# Three helices against a Pseudomonas lipoprotein

The target is the J517_1871 family lipoprotein from Pseudomonas.

Target sequence: MRAIALFIAAATLAGCTMPFDDLRNNDFVSVQPQPAPSDIAGVWTGSAGPYLMTLIINSDGTGSHCYTWGESNVLERLKFDGNQVRIQDGSRLKVYRSGYQLIGQAPYTGSQPINFVQDSNLANASVYCAKNL

Starting binder, the first parent sequence: GLAEKKEKLEEYQEQLEEIAALIKDPEVIEENVLVLKKLHPRLTLHVIDMEVLIKEAEEEGEKEDLMKMLEDVVAEAEKVKADFEAQKEAIANQ

Predicted starting complex, target first:
Amino acid sequence: MRAIALFIAAATLAGCTMPFDDLRNNDFVSVQPQPAPSDIAGVWTGSAGPYLMTLIINSDGTGSHCYTWGESNVLERLKFDGNQVRIQDGSRLKVYRSGYQLIGQAPYTGSQPINFVQDSNLANASVYCAKNL
Amino acid sequence: GLAEKKEKLEEYQEQLEEIAALIKDPEVIEENVLVLKKLHPRLTLHVIDMEVLIKEAEEEGEKEDLMKMLEDVVAEAEKVKADFEAQKEAIANQ
Repeated sequence: MRAIALFIAAATLAGCTMPFDDLRNNDFVSVQPQPAPSDIAGVWTGSAGPYLMTLIINSDGTGSHCYTWGESNVLERLKFDGNQVRIQDGSRLKVYRSGYQLIGQAPYTGSQPINFVQDSNLANASVYCAKNL
Repeated sequence: GLAEKKEKLEEYQEQLEEIAALIKDPEVIEENVLVLKKLHPRLTLHVIDMEVLIKEAEEEGEKEDLMKMLEDVVAEAEKVKADFEAQKEAIANQ
């Protein structure tokens, strides 16, 4: 593995085949973004355990996933695949609307819902995410 | 059984502490710290799901549906554990 080819800036990590494939079983590069319905597309902020997360889901299915935990900050890409938000680190969230909220859950039964609210001005986002999104 | 799932939960909680410590370790280069920062929330969210399900199983009994849900969460957490074990190898070789 060539370190230069496997990593670009802070967004990704070395380890395997890819500048952006930083974890096992991660097929993010090959995911084809799908158009996001108008009630899914947008800017969404919510708490997931100790993390304050913001999702940008563009209408073309591309986007960004940003979160802060204490002094740790992560900004990565996301793609909407028609049903799930696929995250650059290999994570997956099924997403659906429930009233004014976007609900995210891991794709297994019993996953605790993450409740996101619309946040188009990034007012609820972490300082890091508001600055870097 | 439920006792086995509790042992897994303790293991994942210890791994989260280890990940958090490695994130702050000045000997770990930034390239490897960034991966750890991605692993920590993946495992944490599974741990939260396990804590809820284990508590429910303690209160309601080891119902077949609850135990199946726990098996599914453990399967996902084991994938993160494997990625963390690989990351520890990368750190050892940095």

Every structure and every binding outcome described here is computed; none has been measured.

## Helix 2 and helix 3 on the target

The first variant carries three swaps: P to F at position 41 in helix 2, and M to A at position 69 and D to Q at position 83 in helix 3. Model output for this trio: greatly improved binding to the target. P41 touches the target's Y51 and Y67, while F41 also reaches M53 and H65. A69 keeps the contact with T109, and Q83 now rests on D21. The binder shifts, gaining a salt bridge from R42 to the target's D89 but losing hydrogen bonds to Y51 and Y67. The larger, aromatic F41 probably helps by covering more of this surface, though the three swaps are not separated. All three carry forward into the new parent sequence.

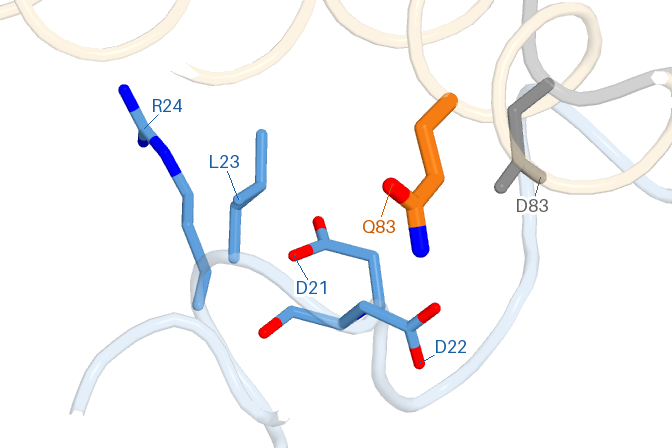
Close-up of D to Q at position 83, old side chain gray, new one orange, with the target's D21, D22, L23 and R24 in blue. Each close-up shows one of several predicted models, with close polar atoms joined by dashes; the text counts only contacts that most of the models share.

## Positions 38 and 46 on helix 2

The next variant combines E to R at position 31, K to I at position 38 and H to W at position 46, all in helix 2. This mutant should bind the target far less avidly than the parent sequence. In the parent, K38 lies against the target's L23 and V74 and forms a salt bridge with E76, H46 hydrogen-bonds to Y108, and E31 has no lasting contact. With the swaps, the model finds no dependable placement for the binder. Uncharged I38 cannot keep the salt bridge, which may contribute, but the three effects cannot be told apart. The parent stays.

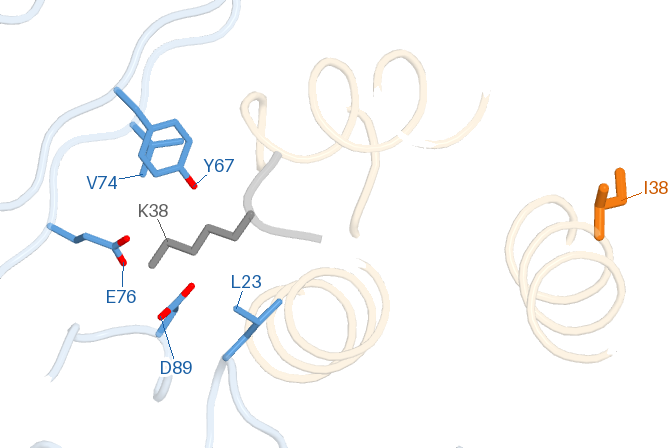
Close-up of K to I at position 38, with the variant laid onto the earlier design's pose and the target's L23, Y67, V74, E76 and D89 shown.

Now a single swap, H to S at position 46. This variant is likely to bind the target far less avidly than the parent sequence. H46 both packs against the target's Y108 and hydrogen-bonds to it; with S46, the predicted complex loses its definition. Serine is polar too, but much smaller, so it probably leaves Y108 poorly covered. The parent is unchanged.

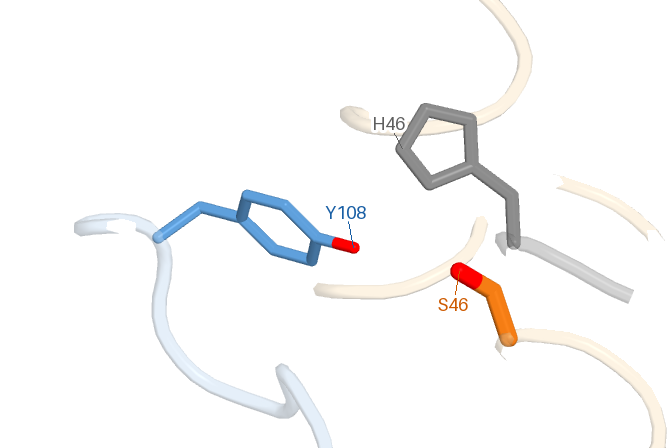
Close-up of H to S at position 46, with the variant laid onto the earlier design's pose and the target's Y108 shown.

Three helix 2 swaps come next: E to Q at position 31, N to Y at position 32 and K to V at position 38. In this variant, the bond with the target is predicted to be far weaker than in the parent sequence. Neither Q31 nor Y32 finds a steady partner. V38 touches the target's L23 and D89 but gives up V74 and the salt bridge with E76. The binder also moves, and R42 loses its salt bridge with D89 while picking up F20. Valine has no charge to offer E76, a likely part of the problem, though the company it keeps leaves that unproven. The parent remains in place.

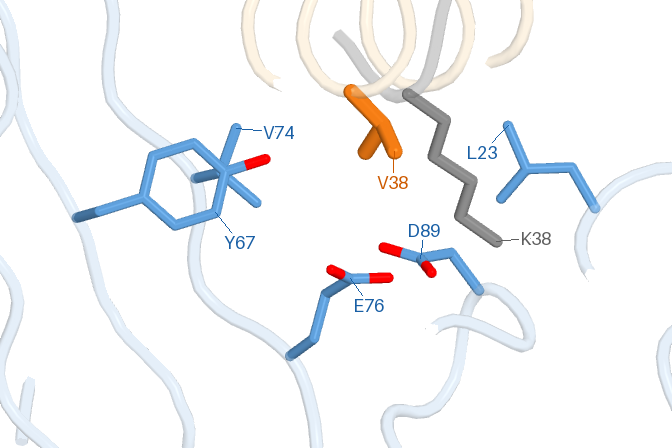
Close-up of K to V at position 38, with the old binder laid onto the new pose and the target's L23, Y67, V74, E76 and D89 shown.

Another trio follows: L to N at position 39 and T to I at position 44 in helix 2, with V to I at position 73 in helix 3. Together they likely make the binder much looser than the parent sequence. Beforehand, L39 sits on the target's L23, T44 on P50 and Y51, and V73 on Y108 and G110. Afterwards, the model offers no reliable docking from which to read new contacts. Polar asparagine is a poor match for L23, so L39N is a reasonable suspect, but no variant tests it alone. The parent is kept.

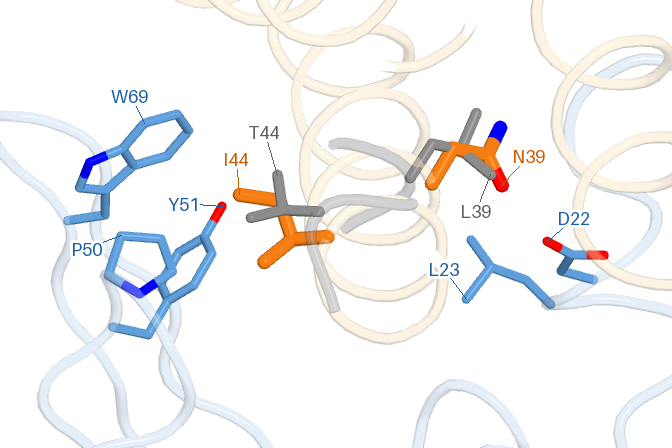
Close-up of L to N at position 39 and T to I at position 44, with the target's D22, L23, P50, Y51 and W69 shown.

## The far end of helix 3

Here the swap is E to I at position 89, near the end of helix 3. Model output for E89I: essentially unaltered binding to the target. Neither E89 nor I89 has a steady contact with the target, which probably explains the indifference. Elsewhere, the binder's Q83 gains R24, and R42 loses its salt bridge with D89. The parent stays as it was.

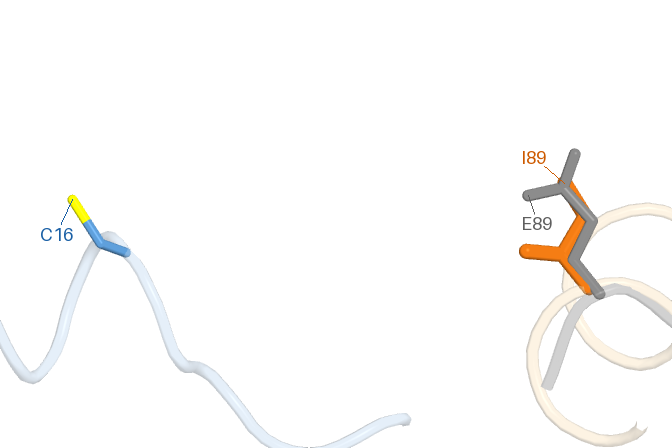
Close-up of E to I at position 89, with the target's C16 shown.

One helix turn or so earlier comes Q to R at position 83. This mutant should bind the target about as well as the parent sequence. Q83 packs against the target's D21, whereas R83 ends up near R24, a residue of the same charge. That proximity is unfavorable in principle, but the position seems peripheral enough to absorb it. The swap is not adopted.

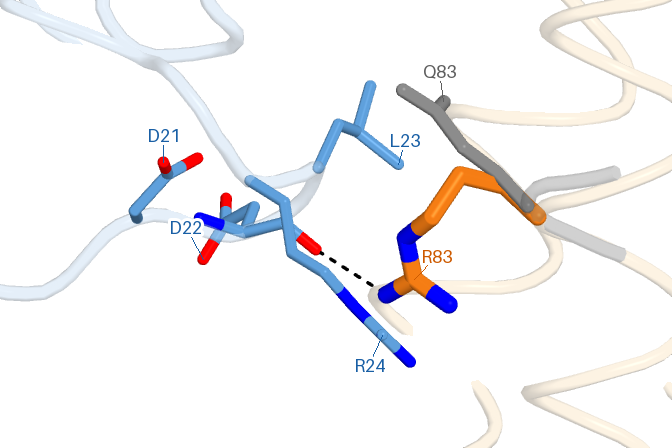
Close-up of Q to R at position 83, with the target's D21, D22, L23 and R24 shown.

The next variant takes V to T at position 35 and H to L at position 46 in helix 2, plus Q to K at position 87 in helix 3. It is likely to bind the target far less avidly than the parent sequence. V35 and Q87 make only glancing contact around the target's R24, with V35 also near L23; H46 holds Y108. The predicted complex becomes too uncertain to assign contacts to the new residues. K87 could bring a second positive charge toward R24, but the blame cannot be divided among the three. The parent is retained.

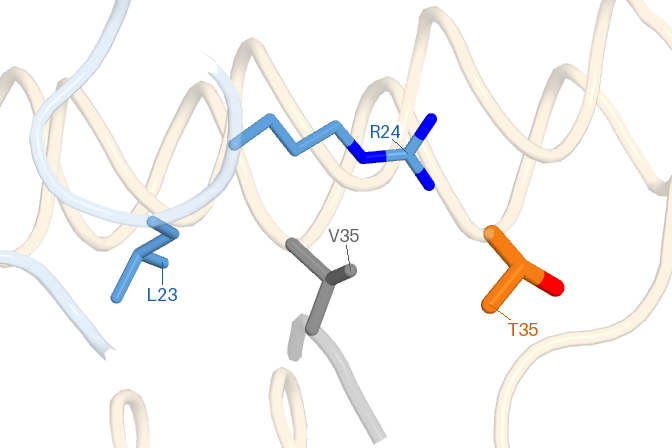
Close-up of V to T at position 35, with the variant laid onto the earlier design's pose and the target's L23 and R24 shown.

Position 83 returns with Q to H. In this variant, the bond with the target is predicted to be about as strong as in the parent sequence. H83 packs against the target's D21, just as Q83 does. Keeping that one contact likely leaves little to gain or lose. The parent still holds glutamine here.

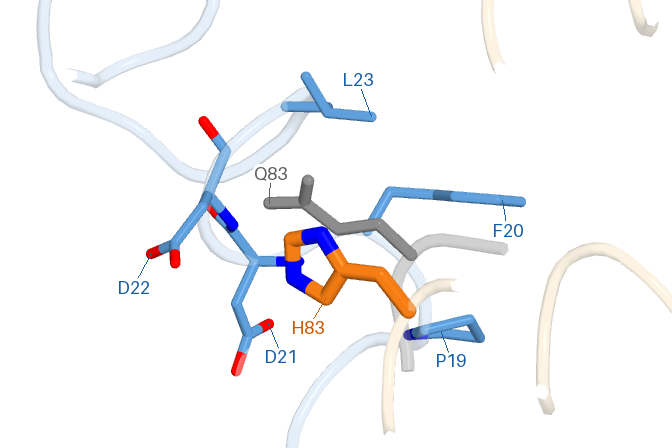
Close-up of Q to H at position 83, with the target's P19, F20, D21, D22 and L23 shown.

## Helix 2 from V74 to the Y108 loop

Three swaps in helix 2 arrive together: L to F at position 34, T to L at position 44 and L to H at position 45. They likely make the binder much looser than the parent sequence. L34 packs on the target's V74, a contact F34 does not keep. L44 still covers P50 and Y51, while H45 leaves A48 for slight contact with Y108 and I114. The binder shifts, and R42 loses its salt bridge with D89. Phenylalanine's extra bulk may not suit the space beside V74, but the other two swaps could matter as well. None is carried forward.

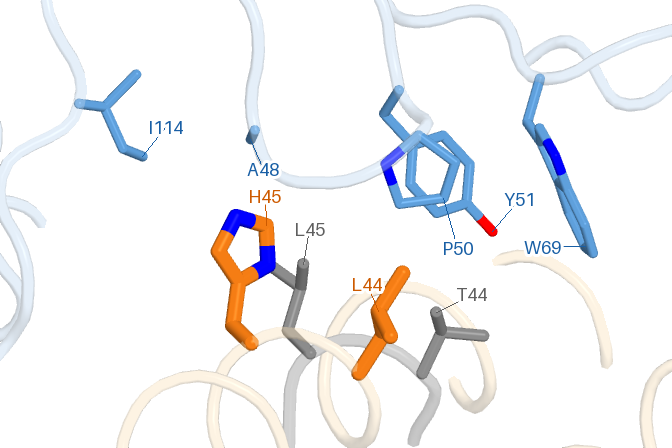
Close-up of T to L at position 44 and L to H at position 45, with the target's A48, P50, Y51, W69 and I114 shown.

A single swap in helix 2 follows, D to E at position 49. Model output for D49E: severely impaired binding to the target. D49 hydrogen-bonds to the target's Y108 and to the backbone of Q112. E49 keeps the Q112 bond and the packing on S111 and Q112, but loses Y108 altogether. The charge is the same, so the longer side chain is the likely source of the mismatch. The parent keeps its aspartate.

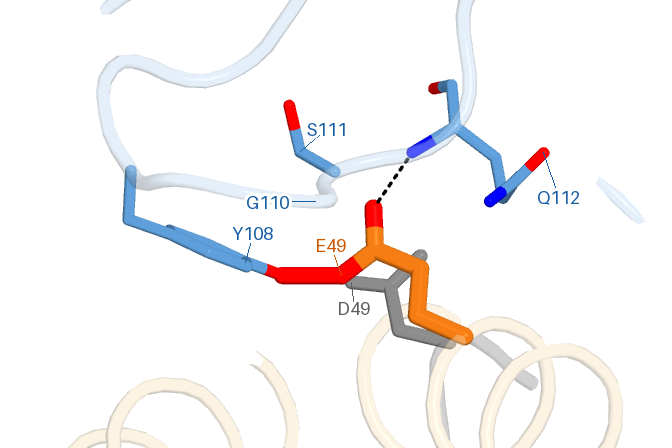
Close-up of D to E at position 49, with the target's Y108, G110, S111 and Q112 shown.

Next are V to I at position 52 and L to I at position 53 in helix 2, with A to D at position 82 in helix 3. This mutant should bind the target much as the parent sequence does. I52 still packs on the target's Q112 and I53 on G110, while position 82 has no steady contact before or after. The isoleucines are hydrophobic like the residues they replace, which probably accounts for the tolerance. R42 does lose its salt bridge with D89, with no clear predicted cost. The parent stays.

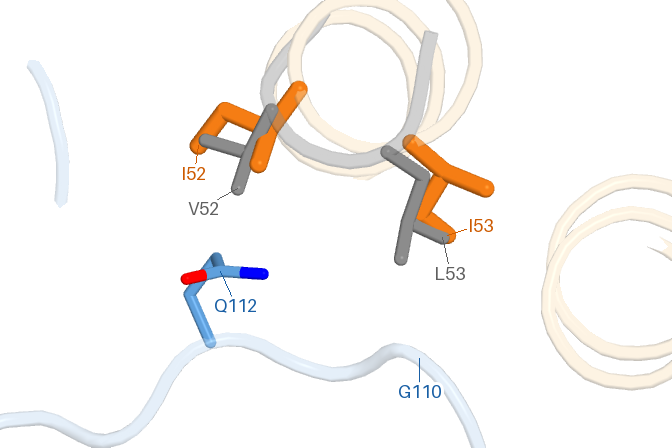
Close-up of V to I at position 52 and L to I at position 53, with the target's G110 and Q112 shown.

Now H to L at position 46 is made alone. This variant is likely to bind the target more avidly than the parent sequence. The histidine's hydrogen bond to the target's Y108 disappears, but L46 packs on both F20 and Y108. R42 also gains contact with F20, including a hydrogen bond to its backbone. A hydrophobic side chain of this size probably suits the two aromatic rings. The same swap appeared earlier beside V35T and Q87K, so that earlier loss likely stems from those companions or from the combination. L46 enters the new parent sequence.

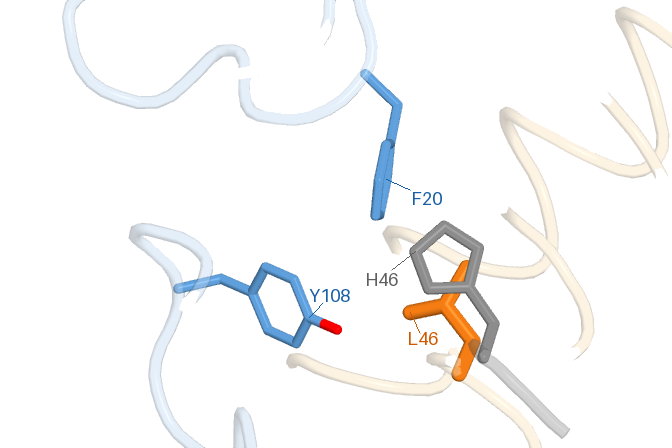
Close-up of H to L at position 46, with the target's F20 and Y108 shown.

## R24 and the loop at Q112

At position 32 in helix 2, the swap is N to D. In this variant, the bond with the target is predicted to be about as strong as in the parent sequence. N32 hydrogen-bonds to the target's R24, and D32 turns that into a salt bridge. The parent's E31 already pairs with R24, so a second acidic partner may add little. The parent keeps N32.

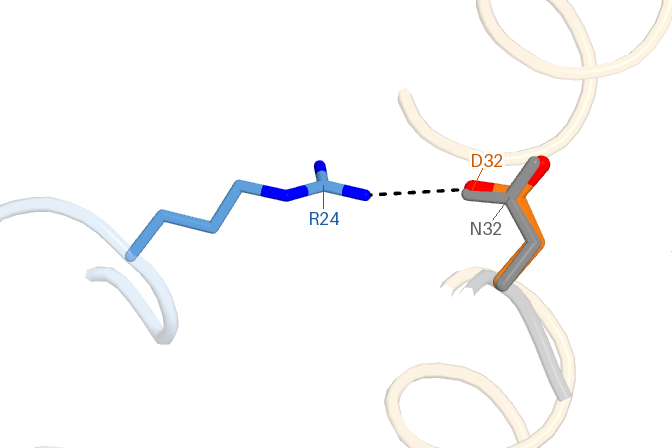
Close-up of N to D at position 32, with the target's R24 shown.

Position 49 comes up again, this time D to Q. The swap likely makes the binder much looser than the parent sequence. Q49 packs on the target's G110, S111 and Q112 and hydrogen-bonds to the backbone of G110, but the bonds to Y108 and Q112 are gone. Farther off, the binder's A20 loses W69 and F41 loses H65. Neutral glutamine seems unable to replace the compact, charged aspartate. The parent is unchanged.

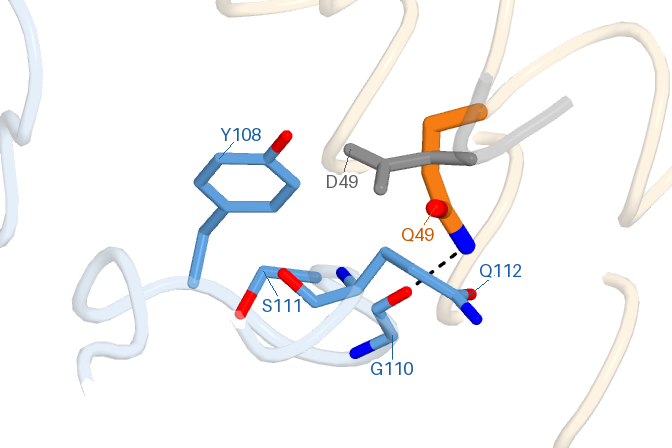
Close-up of D to Q at position 49, with the target's Y108, G110, S111 and Q112 shown.

The last swap at this position is D to L. Model output for D49L: severely impaired binding to the target. L49 packs on the target's Y108 and G110, but it forms no hydrogen bonds, and contacts with S111 and Q112 vanish. A nonpolar side chain cannot stand in for aspartate's polar role, which is the probable reason. D49 stays in the parent.

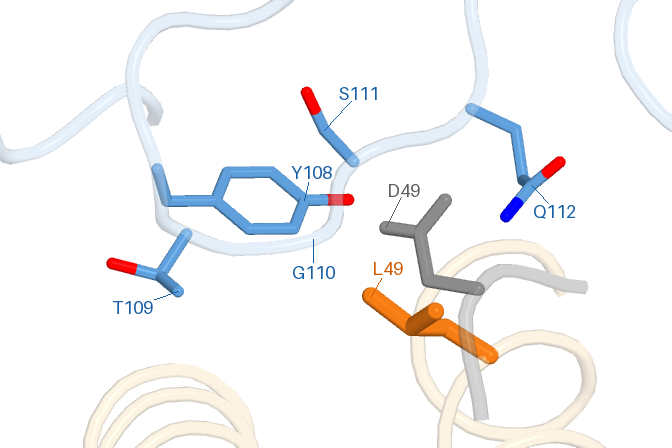
Close-up of D to L at position 49, with the target's Y108, T109, G110, S111 and Q112 shown.

## Across helix 2 and back to helix 3

This variant joins L to W at position 34 and L to I at position 46 in helix 2 with V to P at position 73 in helix 3. It should bind the target far less avidly than the parent sequence. W34 trades the target's V74 for E76, I46 keeps Y108 but drops F20, and P73 keeps Y108 but drops G110. The binder shifts, and N32 loses R24. Proline tends to disrupt a helix, so V73P is a strong suspect, though not an isolated one. The parent remains.

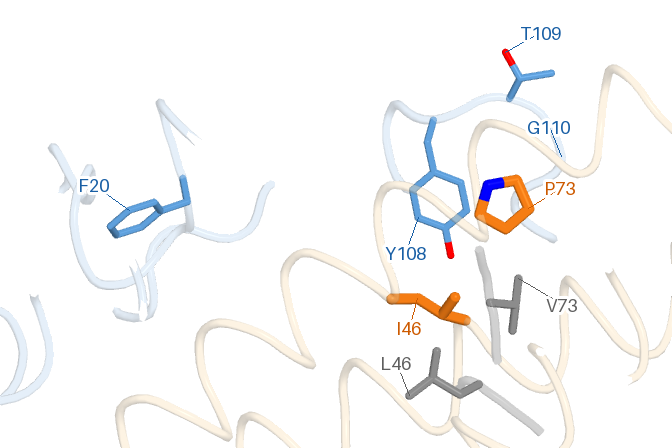
Close-up of L to I at position 46 and V to P at position 73, with the target's F20, Y108, T109 and G110 shown.

Finally, K to R at position 37 in helix 2 is tried alone. This variant is likely to bind the target far less avidly than the parent sequence. K37 packs on the target's S72 and V74; R37 holds only S72. The binder also shifts, costing A20 its contact with W69 and R42 its hydrogen bond to the backbone of F20. Both residues are positively charged, so arginine's greater bulk may be at fault, but the local contacts alone do not account for so large a predicted drop. The parent sequence stands.

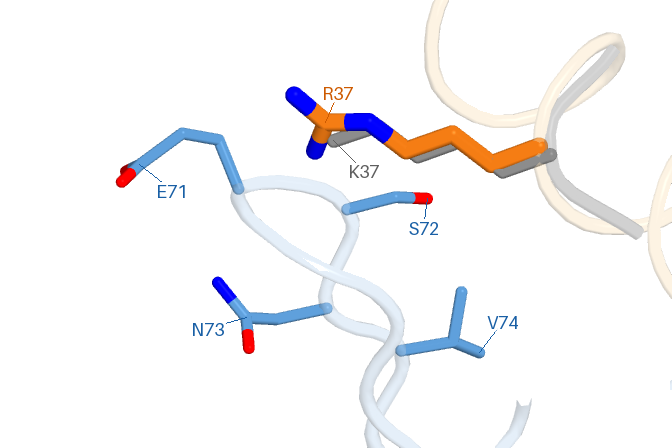
Close-up of K to R at position 37, with the target's E71, S72, N73 and V74 shown.

The overall best by prediction is therefore the starting binder with P41F, M69A, D83Q and H46L, and it is expected to bind far better than the start.

Final binder sequence: GLAEKKEKLEEYQEQLEEIAALIKDPEVIEENVLVLKKLHFRLTLLVIDMEVLIKEAEEEGEKEDLMKALEDVVAEAEKVKAQFEAQKEAIANQ

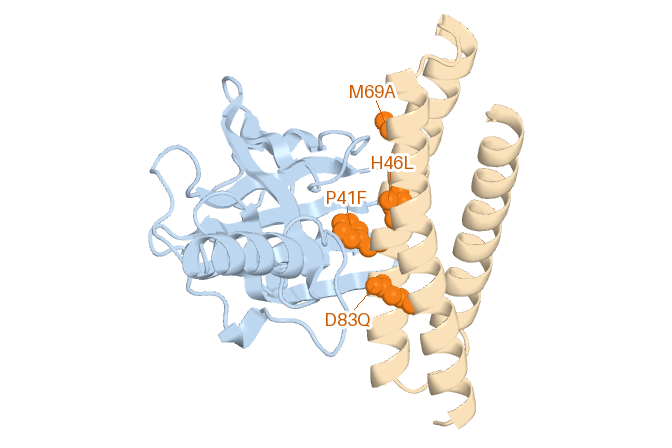
The whole final complex, with the target pale blue, the binder pale orange and the side chains that differ from the start as orange spheres.

## What this target wants from a binder

The predictions favor a helix 2 that carries most of the interface, with helix 3 in support. The clearest lesson is at position 49, where aspartate faces the target's Y108 and Q112: glutamate, glutamine and leucine each fail alone, and each loses the hydrogen bond to Y108. Keep a short, acidic side chain there.

Position 46 favors a medium-sized hydrophobic residue against F20 and Y108. Leucine beats histidine, and serine is predicted to be much worse; tryptophan and isoleucine appear only in losing combinations, so their own effects stay open. Position 37 favors lysine over arginine, for reasons the contacts only partly show.

Other preferences are more tentative. Phenylalanine at 41 suits the patch formed by Y51, M53, H65 and Y67, but it arrived with two other swaps. Lysine at 38 pairs with E76, and both hydrophobic replacements sit in losing groups. Leucine at 34 fits beside V74, where larger aromatics appear only in failed combinations. Leucine at 39 matches L23, and a polar replacement there looks risky. Proline at 73 is best avoided within the helix.

Some places are forgiving. Position 83 accepts glutamine, arginine or histidine, 89 can change freely between glutamate and isoleucine, and 32 accepts asparagine or aspartate near R24. Isoleucine at 52 and 53 is tolerated. Changes at such sites are predicted to matter little, so effort is better spent protecting D49 and the hydrophobic cover over F20 and Y108.